Interviewer: How does a small helical binder cover a surface of greasy strand residues bordered by arginines? Our target is a dTDP-4-dehydrorhamnose 3,5-epimerase family protein from Elioraea tepidiphila.

The target sequence: MTLSFHATSVPGVLVATGPGGADGGPEPIYAAGDAPPTLRGRLARVELFRLAGQGALRGLYRAPDQVMLRCVQGRVWAVAVDLRAESPAFRRSVGVELTVSGPGLVVPAGCAHGFVALAERTTVLRFAAAEASGSGLRWDDPALAVAWPVTSVMVAPEERAFPGFVAPG

The starting 64-residue minibinder: MEFEPENEEEAAIFKALLDGFLAFNYGPAVESVEDLTEEEQEELQRDVQEQFERILRVLREDEQ

Co-folded model of the target and the binder:
């Protein structure tokens, strides 16, 4: 079993792919000499999300520690949003399509994450280094302006009640 | 251990657990299971199996 890790425009958010860099992803460019401390944590929890239809959206979640997302059925668009006030990518986001063959999306502490189903039956695993679930943020917060690749969204009632982003400060 | 995948989703879950434990406990500094020590490989396999069994119990109970 081999994984390759690819950087994104958001520091510390990594795309993990199997052998051969499926879909012609970029060469691994993880910062020379620096392993992010959050990737050295231990896995504490695995959660399963069943998404009942295309456009079913979960998030955004501001986890207290590192998470990783993998699709195990269907197709999902997963996002990470940088909420670290000192980051050069503060309030920017990246999105990645996840399928059963991979890739996975690694999201460090201080970022929010979420995902939307692109297929009728979609199942996502969330791997977390912390036992606490963290807090929620509105998927459609205009201050974060996440680009979701769907025209119609279904959000659970509890997550429709998530608060908006309040910048530190 | 006697838990085995019975369908494509369960097989994908097992593989995703391997990916997740490798990434979380050892990555990105270690990208391959073959680069782990024998003790690390055994620990990885135990951890994956434990989580796989837990998830299967939940999934199979929900389908009853």

Designer: It has to bury nonpolar surface while giving nearby charges partners or water. All structures here are computed, so every effect on binding is a prediction, not a measurement. Each variant is compared with the template, the best design so far.

Interviewer: Take P28I with L44Y. The binder's loop residue P28 rests on target F5, L14, Y30 and P36, while L44 has no lasting contact.

Designer: That variant ranks lower. I28 meets target L3, F5 and P37, Y44 finds no partner, and the first helix loses contacts with target M1, L3 and F5. Proline's rigidity may help organize this region.

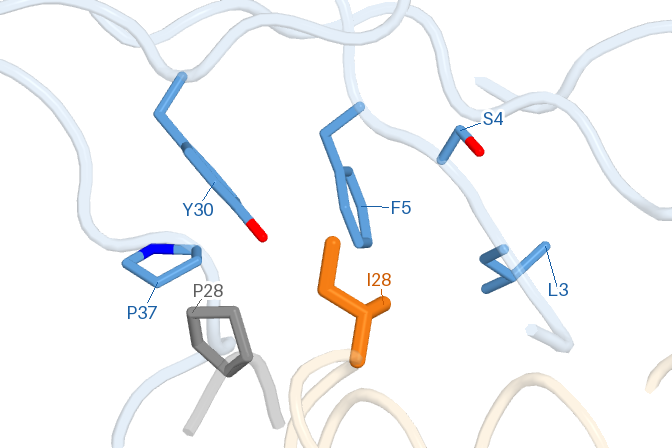
P28I near target L3, F5 and P37, with the old side chain gray, the new one orange and target residues blue. In every panel, a dashed line is a polar contact in that particular model; the discussion ignores those that don't recur across predictions.

Interviewer: What about L18R and G20M? L18 lies against target M1, and G20 grazes target M68 and F127.

Designer: The result is a poorer predicted binder. R18 loses M1, and although M20 reaches M68 and F127, the binder moves. Methionine may need more room than this spot offers, or arginine may suit the nonpolar neighbor badly.

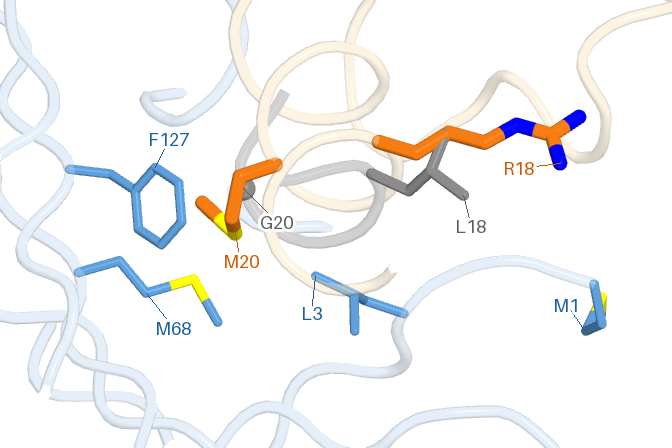
G20M and L18R with target M1, L3, M68 and F127.

Interviewer: And E31Q with R54A? E31 hydrogen-bonds backbone to backbone with target L3 and touches target F5. R54 makes no consistent contact.

Designer: It ranks lower. Q31 pairs with target T2 instead, displacing binder S32's hydrogen bond there, and A54 stays unengaged. The loop may have slipped out of register.

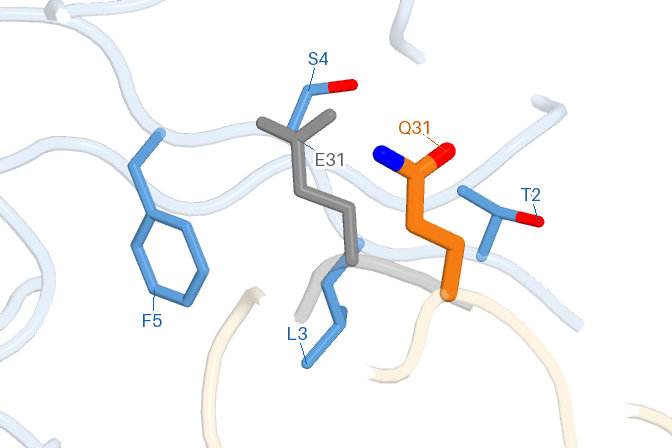
E31Q beside target T2, L3 and F5.

Interviewer: D19 touches target M1 and L3 and forms a salt bridge with target R70, while E63 is free. What of D19Y with E63Y?

Designer: They give a poorer predicted binder. Y19 contacts target M1, L3, P19 and R70, and Y63 brushes target R50. The added ring contact probably fails to repay the lost charge pairing.

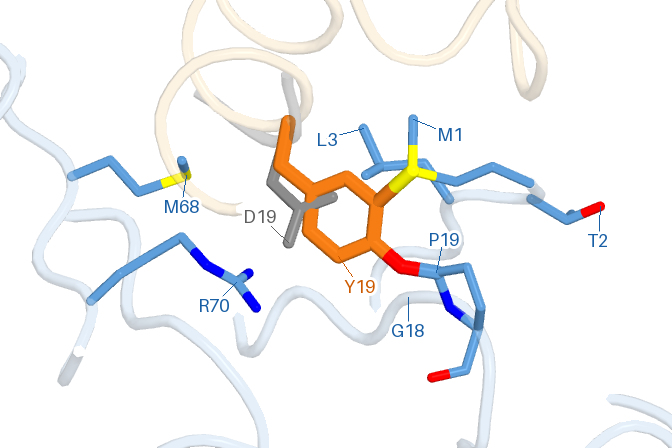
D19Y among target M1, L3, P19 and R70.

Interviewer: How about E43R and L59F in the second helix? E43 has no regular partner, and L59 leans on target L48.

Designer: This pair ranks lower. R43 gains nothing, F59 only skims L48, and the binder settles differently. The ring may fit less well than leucine, though the charge reversal could also matter.

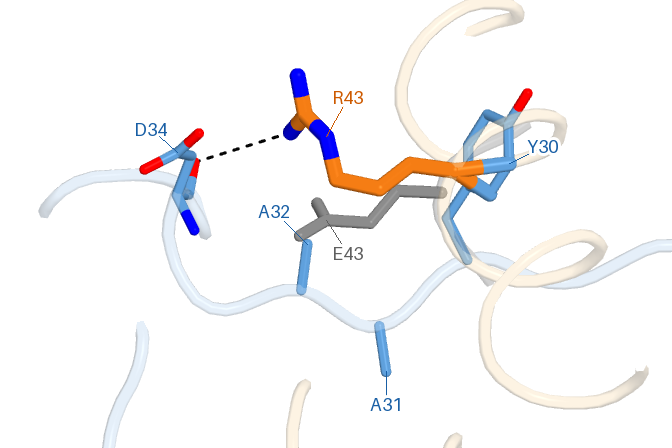
E43R with target Y30, A31, A32 and D34.

Interviewer: Consider N25A with Q51H. N25 hydrogen-bonds to the backbone of target L43, and Q51 lies on target V46.

Designer: Here we get a poorer predicted binder. Neither new residue holds a contact, and the binder repositions. Alanine's side chain cannot hydrogen-bond, so an anchor may be gone.

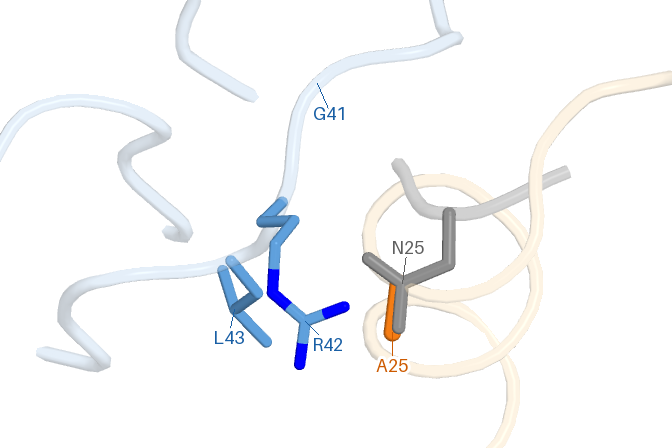
N25A near target G41, R42 and L43.

Interviewer: I13 sits against target V72, and A16 against target R70. What do I13M and A16W do?

Designer: The variant ranks far lower, and its placement is too uncertain to read contacts from. Tryptophan plausibly overcrowds a close approach, but methionine's share is unknown.

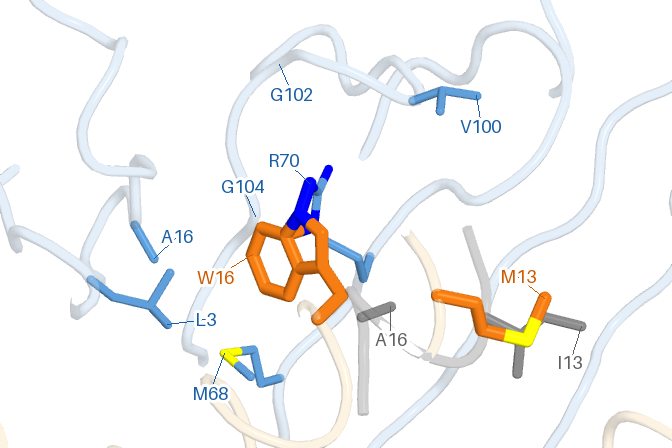
A16W and I13M with target M68, R70 and V100.

Interviewer: Then F24N with E31Y? F24 nestles among target L43, Q66, V67, M68, F127, A128 and A129, and E31 pairs with target L3's backbone and touches F5.

Designer: That is a much poorer predicted binder. N24 keeps only L43 and a hydrogen bond to Q66. Y31 retains the backbone pairing and meets target Y30. Emptying the ring's pocket is the likeliest cost.

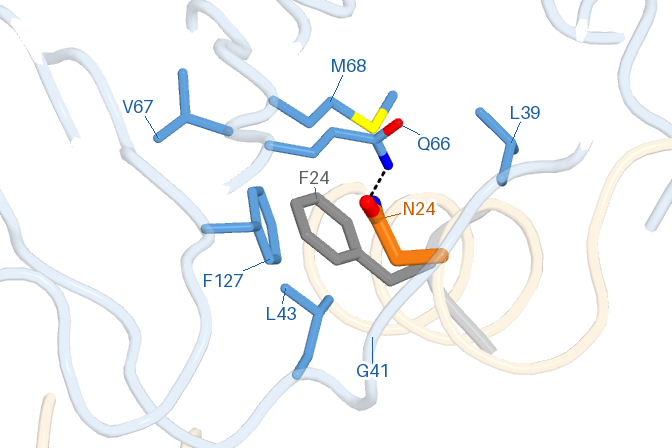
F24N amid target L43, Q66, M68 and F127.

Interviewer: What about E9L and F21I? E9 forms a salt bridge with target R50 and a hydrogen bond with target T123. F21 contacts target L43.

Designer: This variant ranks higher and becomes the template, carrying both edits forward. L9 lies on target V72 and Q73, I21 touches target F127 as well as L43, and binder L17 reaches target L125. Broader nonpolar packing seems to outweigh the salt bridge, though neither edit can be credited separately.

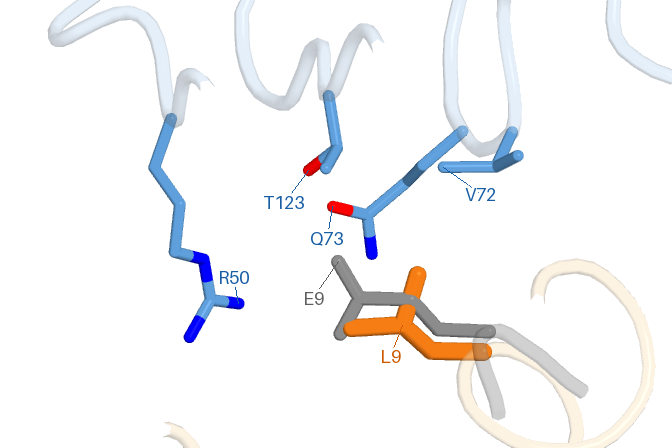
E9L with target R50, V72, Q73 and T123.

Interviewer: And I13P with A23M? I13 rests on target V72, and A23 on target F5 and M68.

Designer: It ranks far lower, with no reliable bound arrangement. Proline could disrupt the helix, and methionine could overfill alanine's space.

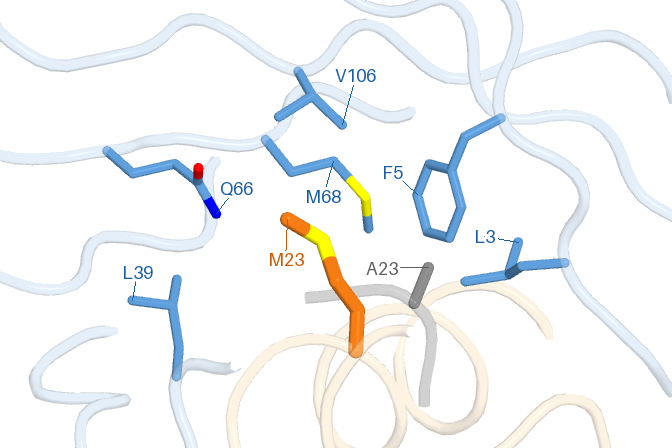
A23M near target L3, F5 and M68.

Interviewer: L9 now covers target V72 and Q73, while I55 lightly touches target V46 and L125. What of L9Y with I55L?

Designer: The outcome is a much poorer predicted binder. Y9 keeps those neighbors and hydrogen-bonds to target T123, while L55 remains loosely engaged. The binder moves and I21 loses target F127, so the ring may gain its contacts at the helix's expense.

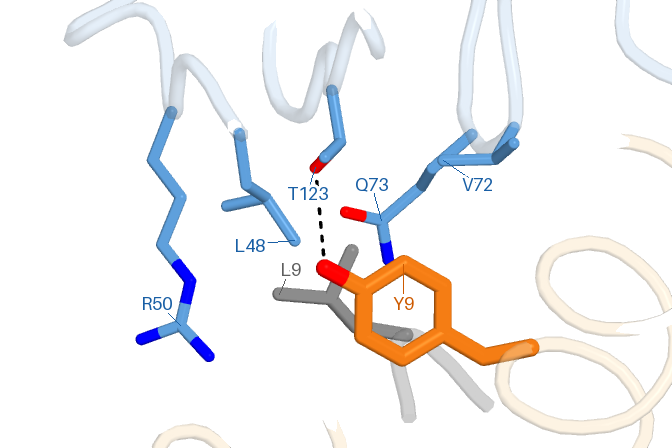
L9Y beside target V72, Q73 and T123.

Interviewer: Suppose L9F comes with N25Y, replacing the leucine on target V72 and Q73 and the asparagine bonded to target L43's backbone?

Designer: That ranks far lower too. F9 adds target T123, and Y25 touches L43 without the hydrogen bond. Binder L22 and L59 lose target L3 and L48, respectively. Ring bulk or the missing bond could be responsible.

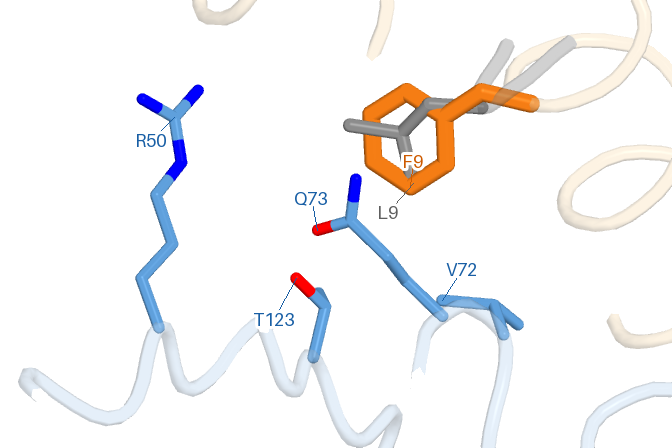
L9F with target V72, Q73 and T123.

Interviewer: How do A12Q and F24Y fare? A12 touches target V72, and F24 fills the pocket around target L43, M68 and F127.

Designer: The ranking is about level, so the template stays. Q12 turns to target V100. Y24 keeps L43, F127, A128 and A129 and hydrogen-bonds to the backbones of target Q66 and A129. The pocket apparently accepts either ring.

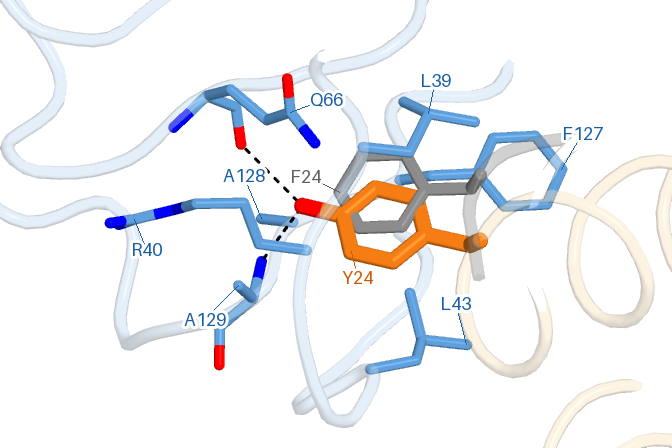
F24Y among target L43, Q66, F127 and A129.

Interviewer: What about E31R with E40S? E31 pairs with target L3's backbone, and E40 has no settled contact.

Designer: Predicted binding is essentially unchanged, and neither edit is kept. R31 preserves the pairing and lies against target L3 and F5, while S40 stays free. Charge at position 31 seems to matter little.

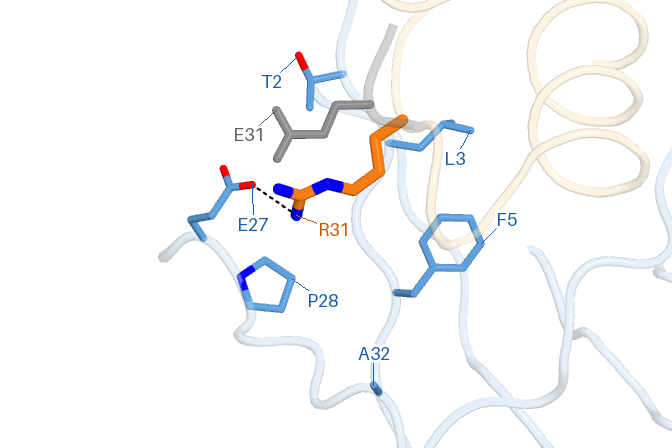
E31R beside target T2, L3 and F5.

Interviewer: And I13V with Q45R? I13 sits on target V72, and Q45 has no stable partner.

Designer: This is a better predicted binder, and both edits join the template. V13 still touches V72, and R45 remains unengaged. In the binder's loop, P28 regains target L14, and E31 rests on target L3 and F5. The smaller valine may let the helix seat more comfortably, but the contacts do not clearly explain the gain.

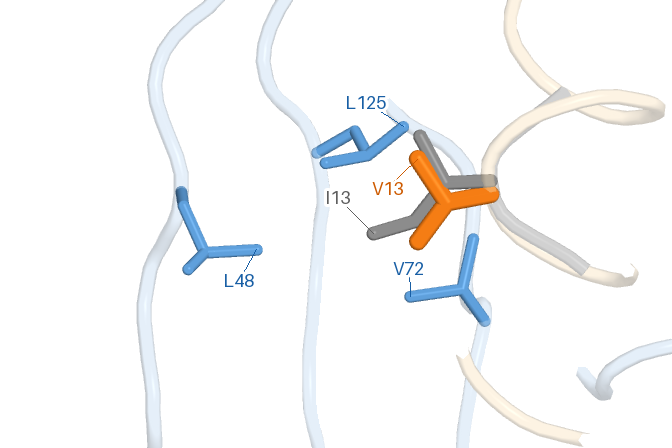
I13V with target L48, V72 and L125.

Interviewer: On this template, P28 touches target F5, L14, P36 and T38, and binder F3 holds no contact. What do F3L and P28I do?

Designer: They rank lower. The new leucine stays off the target, and I28 meets target F5, P36 and P37. Binder D19, I21 and L22 each lose contact with part of the site, suggesting that a loop change can unsettle the helix.

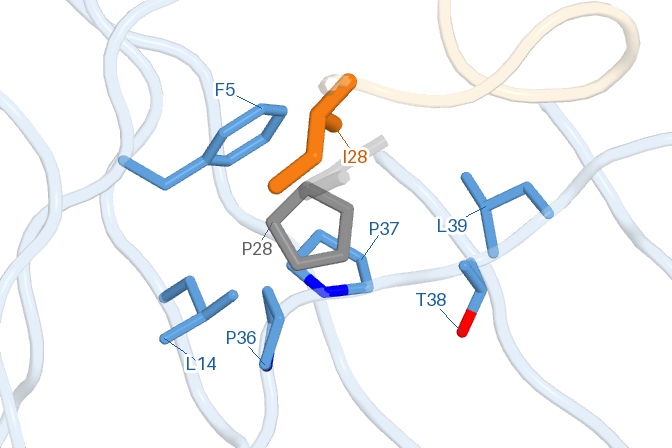
P28I near target F5, L14, P36 and P37.

Interviewer: What if that same proline gives way in P28I with V58E? V58 just grazes target L48.

Designer: The variant is a poorer predicted binder. E58 reaches L48, but I28 keeps only target F5, and binder A16 and I21 lose target R70 and F127, respectively. Gains elsewhere apparently do not compensate.

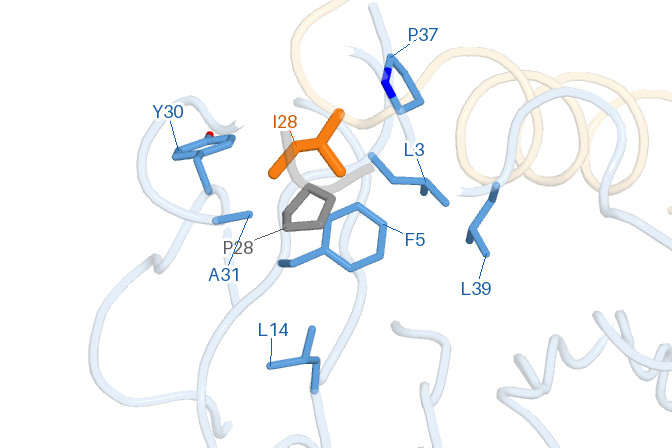
P28I with target F5, L14, Y30 and P37.

Interviewer: And P28I with E40Q, changing that loop contact alongside a glutamate with no target partner?

Designer: It ranks lower. Q40 is unengaged, I28 touches only target F5, and binder L22 leaves target M1 and L3. Losing proline is the more plausible cause.

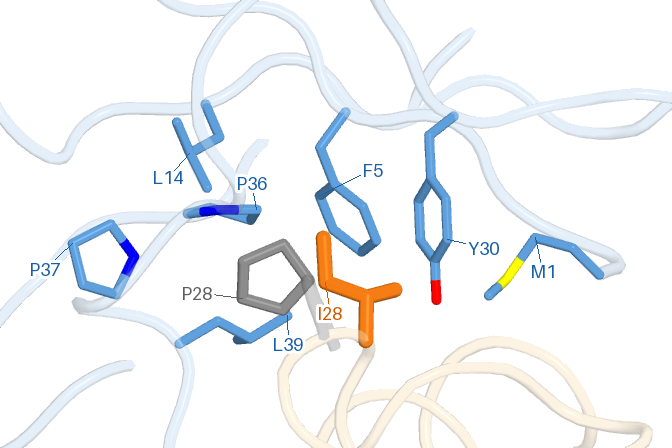
P28I near target M1, F5, L14 and P36.

Interviewer: How about P28I with D62A? Besides the proline's contacts, this involves D62's salt bridge with target R50.

Designer: That variant ranks far lower. I28 again holds only target F5, and A62 hardly reaches R50. The drop exceeds those of the other P28I variants, which suggests that the salt bridge contributes.

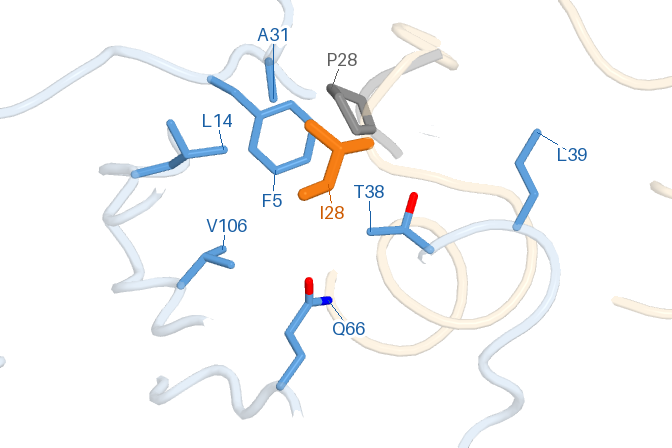
P28I with target F5, L14, T38 and L39.

Interviewer: Which design comes out best overall?

Designer: The template carrying E9L, I13V, F21I and Q45R. It is a far better predicted binder than the start, with a confidently modeled interface.

Its sequence: MEFEPENELEAAVFKALLDGILAFNYGPAVESVEDLTEEEQEELRRDVQEQFERILRVLREDEQ

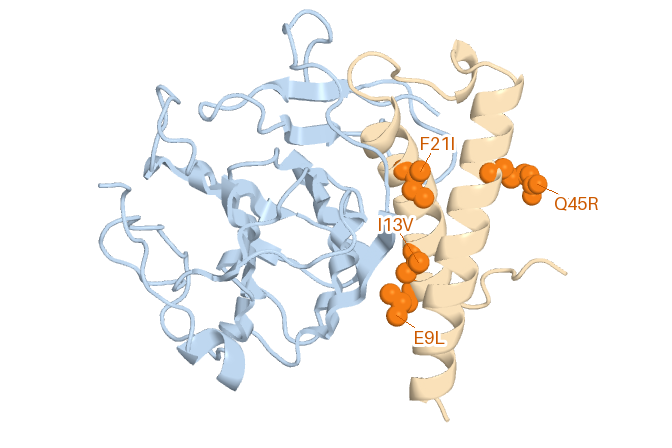
The final complex, with the target pale blue, the binder pale orange and side chains that differ from the start as orange spheres.

Interviewer: What does this target want from a binder?

Designer: The predictions favor a first helix with modestly sized aliphatic side chains: L9 and V13 over target V72, L17 on target V46, L125 and F127, and I21 on target L43 and F127. Binder position 24 suits an aromatic ring, phenylalanine or tyrosine, in the pocket by target L43 and F127. Binder L18 and L22 cover the target's N-terminus, and I55 and L59 add support at target V46 and L48.

The favored polar anchors are binder D19 against target R70, D62 against target R50, and N25 bonded to target L43's backbone. In the binder's loop, the predictions favor proline at 28 and backbone pairing between position 31 and target L3.

They argue against rings at binder position 9, bulk at 16, 20 and 23, proline within the first helix, and isoleucine at 28. Because the edits come in pairs, each of these preferences is an inference.